Editing a minibinder against a Geobacillus Gfo/Idh/MocA family protein

The target is a Gfo/Idh/MocA family protein from Geobacillus, possibly a single domain of it: MNRRYASVYKRVKELIDSGEVTPYLAHVKMNRGELLNPPWTANPKVTGGFLYETPFHLMDLCRYLFGEVQTVYCEAKQNISTEELDTFAIMMTFVSGTIVNFVTYAHAGWSFPFESLEVYGKYSTVATQELEKVMYAPGLQQAAHIHDFYQLSIEEKWGYKEEDRLFIDAIIHGTKPPVTAEDGFRSIQLLEAIYESAKTGKIIDFRQTAPSK

The starting design is a 93-residue minibinder: DEDEDEDEDEDEEVDALADEQVAALRREGEPGDAAVLAAFVEELRGRKSPSWEEVLEVLDRPLAENPPDNGLVFIYIQAWLRLRFGFSLLDLS

Predicted complex (target, then binder):
């Protein structure tokens, strides 16, 4: 859940919440260089599959930024991995009206940037480059502004410091923690739906899922 | 009887997998998540068919005391629930 509190994604959240960017469309990339180390990452009985190991962080972020998912469709393949799907192209629609394209691949190699988010609104774009930079173009022919978080620690840029602070504050004040069990499981539910879509070739529509007994 | 022993052996294998996940979380430097997963498994392993409400109730206190550093704890909790009880989150909404 740390990506919610990463410096670049906090900035994106601020722009959405202020109304400076109304998110109509987003493109998300979350790759991994390889799925071998540590060794348990290659075992889908331990992880539940690749999407749970790595892309989960940005799937959770999408729920945080855009709200609840309405539909999911996924094309997936097994290209390199021997025990699981490792290649995903995912289309999501949100109750808010946002459409998201999410691509993720387990074996892209470590030498190229693996994480980015681009959000498109009315003549506006906000984009991230890793957990390092936010680029924001506020209008039709307006220059992009760049915020480079180079001077922050890894703990600050990756959101661990703020996440820890928020949980400590909740404990001290006896308030609800910033991430609840239900909220965590809603992100896992999304990943289950993606795997179900890949398996069945069908769109999963959360408006049509019935409560279980 | 042999069928009863096989069911208990499968549960023991699944619980041993959870123990390995706890160890993996400790190796990754996530002692809070490891504590949450260990406490969760210990509380629920003796139950027959936990409800969603029971799962949330068991989990909320450990999470408040051991804030997660990342989302891995929820992944391991869900994997264990699925293997141990056939729990499906697709049926929640």
């Amino acid at each position: 859940m740390n990506r919610r509190y990463a410096s670049v994604y906090k900035r994106v959240k601020e722009l959405i919440d202020s109304g400076e960017v109304t998110p109509y469309l987003a493109h998300v990339k979350m790759n991994r260089g390889e799925l071998l180390n540590p060794p348990w990452t290659a075992n889908p009985k331990v992880t539940g599959g690749f999407l749970y190991e790595t892309p989960f962080h940005l799937m959770d972020l999408c729920r945080y930024l855009f709200g609840e998912v309405q539909t999911v469709y996924c094309e997936a393949k097994q290209n390199i991995s021997t025990e699981e799907l490792d290649t995903f192209a995912i289309m999501m629609t949100f109750v808010s009206g946002t459409i998201v394209n999410f691509v993720t691949y387990a074996h892209a190699g470590w030498s190229f940037p693996f994480e980015s988010l681009e959000v498109y609104g009315k003549y506006s774009t906000v984009a991230t480059q890793e957990l390092e930079k936010v680029m924001y173009a506020p209008g039709l022919q307006q220059a992009a502004h760049i915020h480079d978080f180079y001077q922050l620690s890894i703990e600050e840029k990756w959101g661990y410091k703020e996440e820890d602070r928020l949980f400590i504050d909740a404990i001290i004040h006896g308030t609800k923690p910033p991430v609840t069990a239900e909220d965590g499981f809603r992100s896992i539910q999304l990943l289950e739906a993606i795997y179900e879509s890949a398996k069945t070739g069908k769109i999963i529509d959360f408006r049509q899922t019935a409560p279980s007994k | 009887d042999e069928d009863e022993d096989e069911d208990e052996d499968e549960d023991e294998e699944v619980d041993a997998l959870a123990d390995e996940q706890v160890a993996a979380l400790r190796r990754e430097g996530e002692p809070g998540d490891a504590a949450v997963l260990a406490a969760f498994v210990e509380e629920l392993r003796g139950r027959k068919s936990p409800s969603w409400e029971e799962v949330l109730e068991v989990l909320d206190r450990p999470l408040a005391e051991n804030p997660p550093d990342n989302g891995l704890v929820f992944i391991y909790i869900q994997a264990w629930l699925r293997l141990r009880f056939g729990f499906s989150l697709l049926d929640l909404s």

The site on the target is mostly helical. It offers nonpolar surface at Val179, Ala181, Phe185 and Ile188, more rings at Trp40, Tyr52, Phe56 and Phe167, and polar groups at His57, Gln189 and Glu192. All structures and outcomes here are computed, with each effect judged by comparing predicted interfaces rather than by measurement.

The first variant has isoleucine in place of Leu56, in the binder's third helix, and tyrosine in place of Phe85, in its fourth. The starting design has no reliable pose, so the old contacts are unknown. In the modelled complex, this variant binds more favorably and becomes the running best. Ile56 rests against the target's Ala181 and Phe185, while Tyr85 makes no lasting contact. That nonpolar fit may help, but neither edit is tested alone.

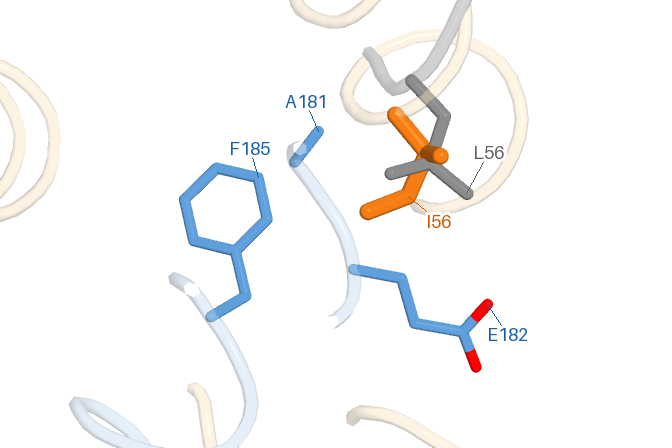
Isoleucine in place of Leu56 near target Ala181, Glu182 and Phe185, with the old side chain gray, the new one orange and target residues blue. Each close-up shows one of several predicted models, with close polar atoms joined by dashes; some don't hold up in repeat predictions, and the text doesn't count them.

Next comes histidine in place of Gln78, a fourth-helix residue lying against the target's Tyr52 and Ile188. The prediction is that it binds better, so the edit stays. His78 keeps those neighbors and adds packing and a hydrogen bond with target Glu192, while binder Pro68 gains contact with target Val179. A ring that can both pack and donate a hydrogen bond probably suits this mixed patch.

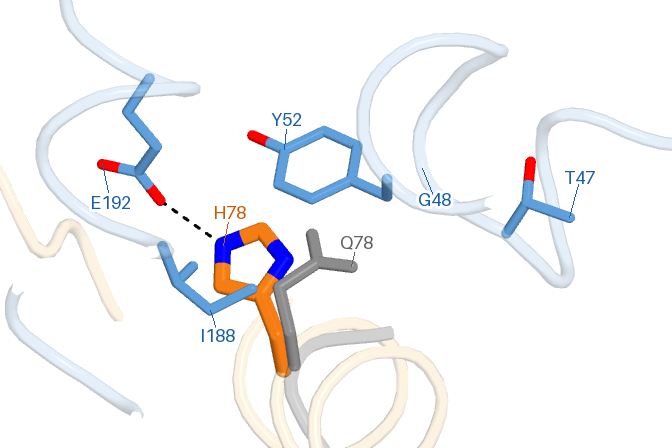
Histidine in place of Gln78, with target Tyr52, Ile188 and Glu192.

In the loop before the fourth helix, a variant puts tyrosine in place of Asn66, which grazes the target's Phe167, and alanine in place of Pro67, which leans on it. With these edits, predicted affinity falls, and both are dropped. The new residues meet Phe167 much as before, but binder Pro68 loses target Glu163 and Phe167, and binder Asp69 nears the like-charged target Asp164. A shifted loop may outweigh new hydrogen bonds to the target's tail.

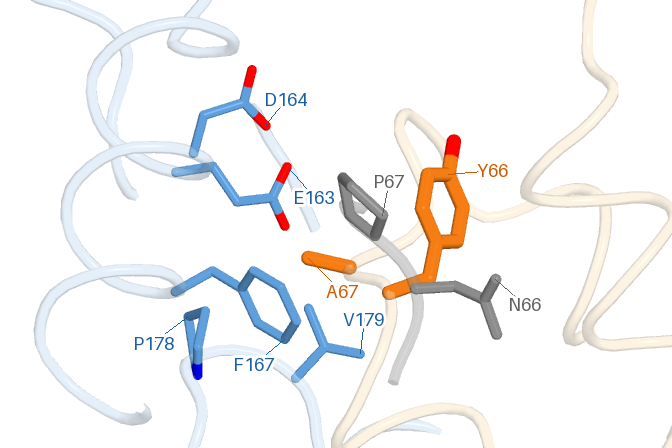
Tyrosine in place of Asn66 and alanine in place of Pro67, with target Glu163, Asp164 and Phe167.

Threonine in place of Ser51 changes a loop residue with no stable target contact. The modelled variant binds about as favorably as the running best and is not kept. Thr51 also stays clear of the target, which likely explains the result, though binder Leu63 loses touch with target Val179.

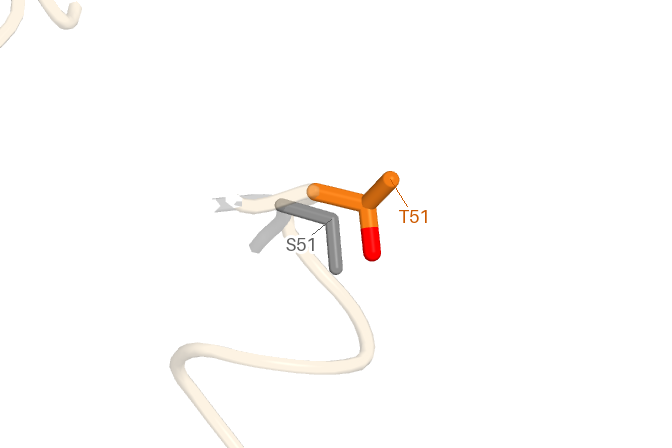
Threonine in place of Ser51, with no target residue near enough to draw.

Tyrosine in place of Asp69 alters a loop residue that brushes the target's Tyr160 and Glu163. This variant is predicted to bind far worse and is discarded. No reliable pose remains to show why, but the loop may need aspartate's shape or lack room for a large ring.

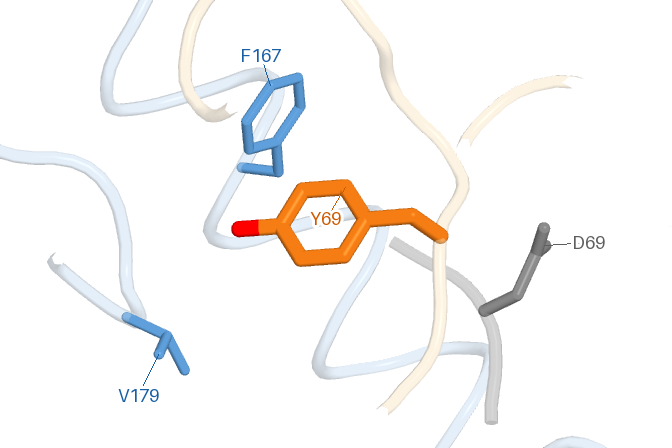
Tyrosine in place of Asp69, with target Phe167 and Val179.

In the binder's tail, methionine goes in place of Leu90, which lies against the target's Glu192, Ala193 and Glu196 and makes a backbone hydrogen bond to Glu192. Computed affinity falls, so leucine stays. Met90 keeps the hydrogen bond but loses Glu196, and binder Pro68 slips off target Val179. Branched leucine seems to fill this spot better than a flexible, unbranched chain.

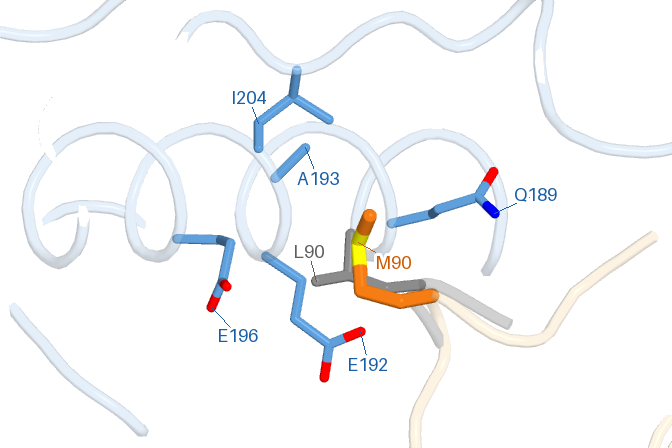
Methionine in place of Leu90, with target Glu192, Ala193 and Glu196.

The next variant has aspartate in place of Val55, a third-helix residue touching the target's Phe185, and alanine in place of Asn66, at the fringe of target Phe167. As modelled, it binds far less favorably than the running best and is set aside. It has no dependable pose. A negative charge pressed against Phe185 is a plausible cause, though the loop edit could contribute.

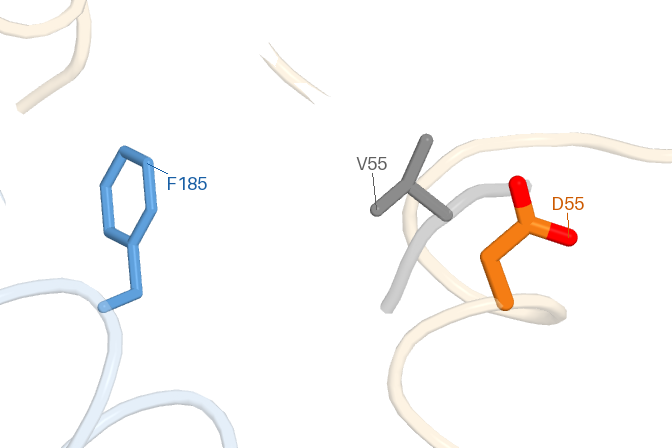
Aspartate in place of Val55, with target Phe185.

Proline in place of Leu92 changes a tail residue whose backbone forms a hydrogen bond with the target's Gln189. The variant is expected to bind about the same, and the running best stands. Pro92 has no persistent contact, and binder Pro68 loses target Val179, suggesting that neither lost interaction is essential.

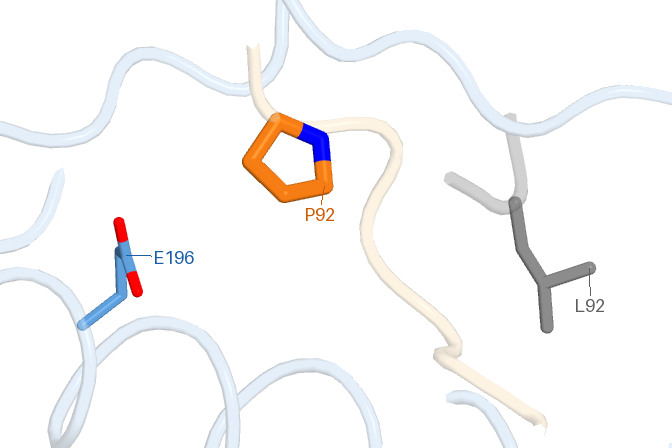
Proline in place of Leu92 near target Glu196, with the old binder overlaid on the new pose.

Back in the fourth helix, aspartate goes in place of Leu72, which sits against the target's Trp40. With this edit, predicted affinity rises, giving a new running best. Asp72 trades that packing for a hydrogen bond to target His57. A carboxylate is a good acceptor for histidine, and this directional link may be worth more than the nonpolar contact.

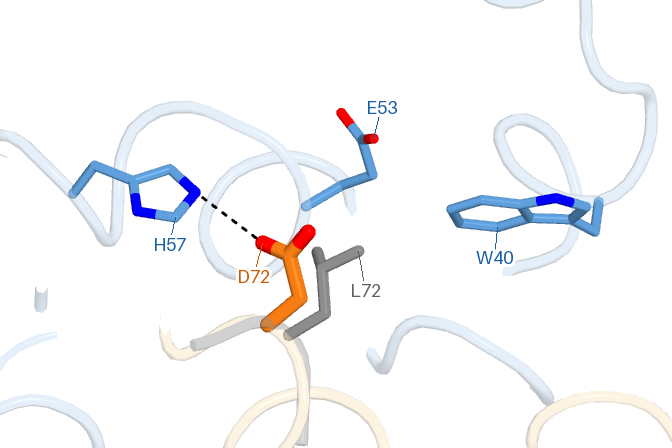
Aspartate in place of Leu72, with target Trp40, Glu53 and His57.

Another variant puts lysine in place of both Ile56 and Leu59 in the third helix. Both touch the target's Ala181 and Phe185, and Ile56 now also reaches Glu182. In the computed complex, it binds far less favorably and is dropped. No trustworthy pose emerges, perhaps because burying charges on this nonpolar patch is costly, though the two edits cannot be separated.

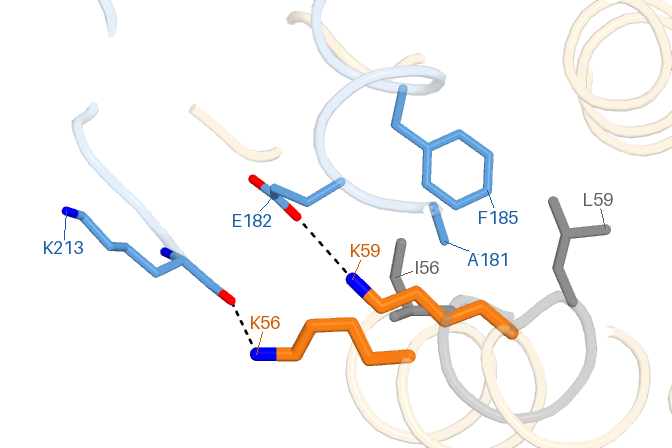
Lysine in place of Ile56 and Leu59, with target Ala181, Glu182 and Phe185.

Threonine in place of Leu59 revisits that contact with target Ala181 and Phe185. The prediction is better binding, and the edit is carried forward. Thr59 keeps both partners, while binder Ile56 and Leu81 lose contact with Phe185. The contacts do not explain the gain, although a smaller, uncharged side chain may let the helix settle more comfortably.

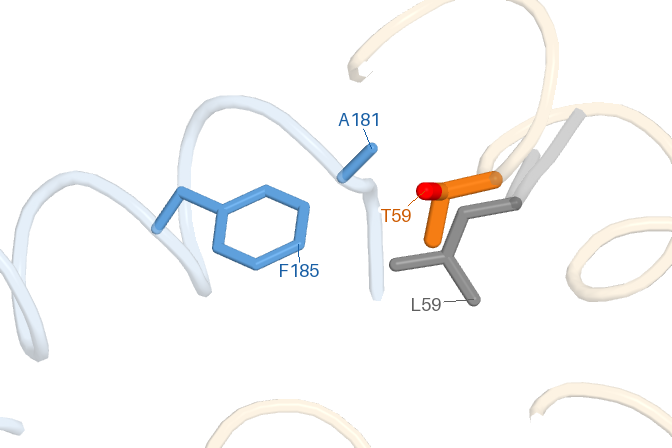
Threonine in place of Leu59, with target Ala181 and Phe185.

The following variant has histidine in place of Pro68, a loop residue nestled against the target's Glu163, Phe167 and Val179, and aspartate in place of Ile77, which meets target Phe185 from the fourth helix. Predicted affinity falls sharply, and both edits are discarded. The binder can no longer be placed reliably. Losing proline's rigidity or setting a charge beside Phe185 could each be responsible.

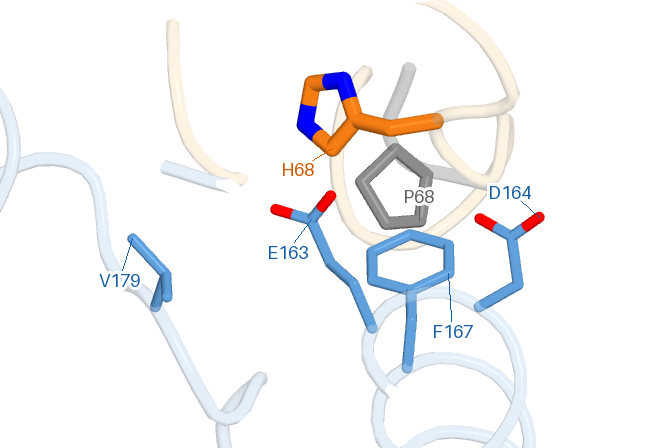
Histidine in place of Pro68, with target Glu163, Phe167 and Val179.

Next are leucine in place of Ala64, late in the third helix, and histidine in place of Asn66. Both old residues skim the target's Phe167, and Ala64 also skims Ile171. The modelled variant binds less favorably, so neither edit is kept. Leu64 reaches target Pro177, His66 remains marginal, and binder Phe74 loses target Met1. The added bulk may nudge the binder out of place, but either edit could be responsible.

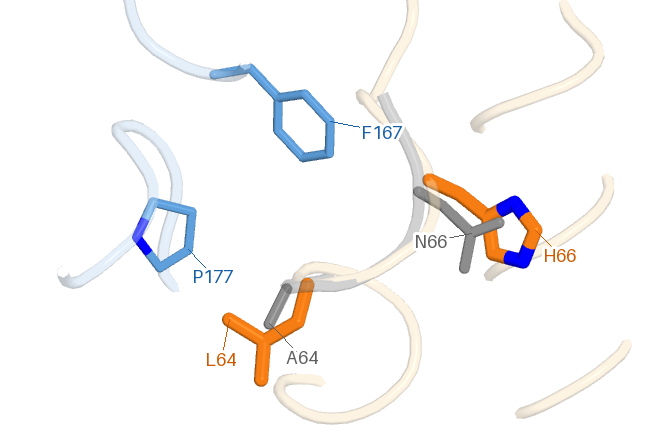
Leucine in place of Ala64 and histidine in place of Asn66, with target Phe167 and Pro177.

Leucine in place of Pro31 changes a second-helix residue with no lasting target contact. It is expected to bind about the same and is not adopted. Leu31 also stays off the interface, which probably explains the result, although binder Phe74 again loses target Met1.

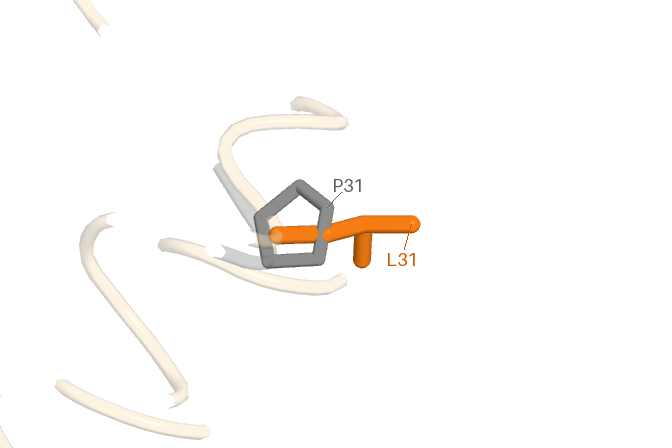
Leucine in place of Pro31, with no target residue near enough to draw.

Another variant puts threonine in place of Val14, in the first helix, and asparagine in place of Ser93, at the tail's tip. Neither old residue holds a contact with the target. Computed affinity rises, and both edits stay. Thr14 remains off the interface, Asn93 brushes target Arg186, Ala210 and Pro211, and binder Phe74 gains target Phe56. That extra aromatic packing may help, but neither edit can be credited alone.

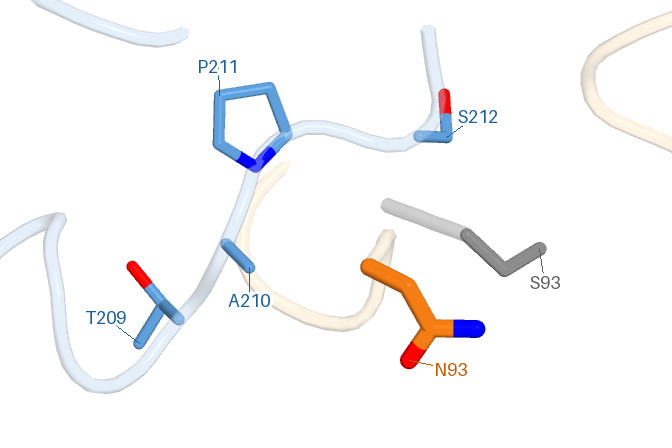
Asparagine in place of Ser93, with target Ala210 and Pro211.

Histidine in place of Leu90 returns to the tail residue lying on the target's Glu192, Ala193 and Glu196. In the modelled complex, this variant binds far less favorably and is dropped. His90 only grazes target Gln189 and Glu192, and its backbone hydrogen bond is gone. Binder Asn70 loses its hydrogen bond to target Tyr160 and binder Ile75 loses target Phe56, despite some new packing elsewhere. As with methionine, the likely lesson is that this spot prefers leucine's branched, nonpolar shape.

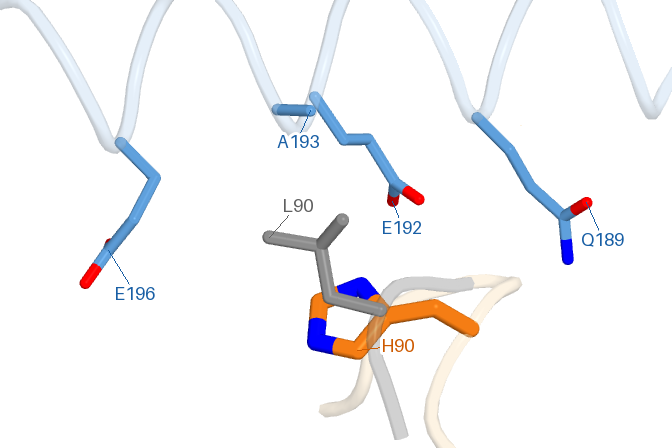
Histidine in place of Leu90, with target Gln189, Glu192, Ala193 and Glu196.

The overall best design carries Thr14, Ile56, Thr59, Asp72, His78, Tyr85 and Asn93. It has a confidently modelled interface and is predicted to bind far better than the start: DEDEDEDEDEDEETDALADEQVAALRREGEPGDAAVLAAFVEELRGRKSPSWEEVIEVTDRPLAENPPDNGDVFIYIHAWLRLRYGFSLLDLN

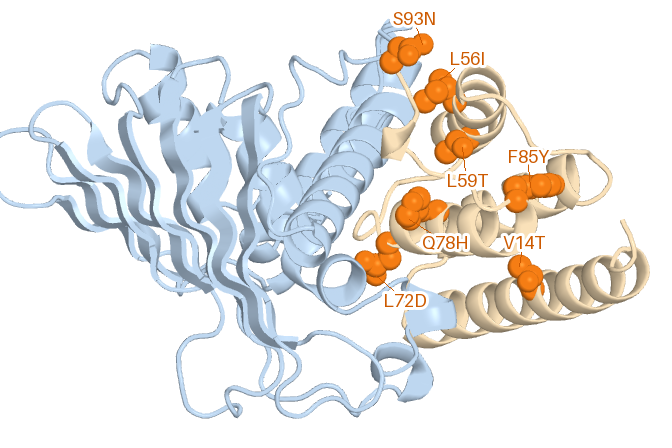
The final complex, with the target pale blue, the binder pale orange and side chains that differ from the start as orange spheres.

The predictions favor a binder that covers the target's nonpolar stretch from Val179 to Ile188 with uncharged side chains. Binder Trp52, Val55, Ile56, Leu63, Phe74, Ile77 and Leu89 provide that cover, with the smaller threonine preferred over leucine at position 59. Around it, they favor matched polar partners: aspartate at binder position 72 for target His57, and histidine at 78 for target Glu192. They also favor keeping binder Leu90 against target Ala193 and its neighbors, and leaving the binder's Pro67, Pro68 and Asp69 loop intact beside target Phe167. Variants that aim a charge at target Phe185, add bulk in or beside that loop, or replace Leu90 are all predicted to bind worse, so those are the changes to avoid, though several are tested only in pairs.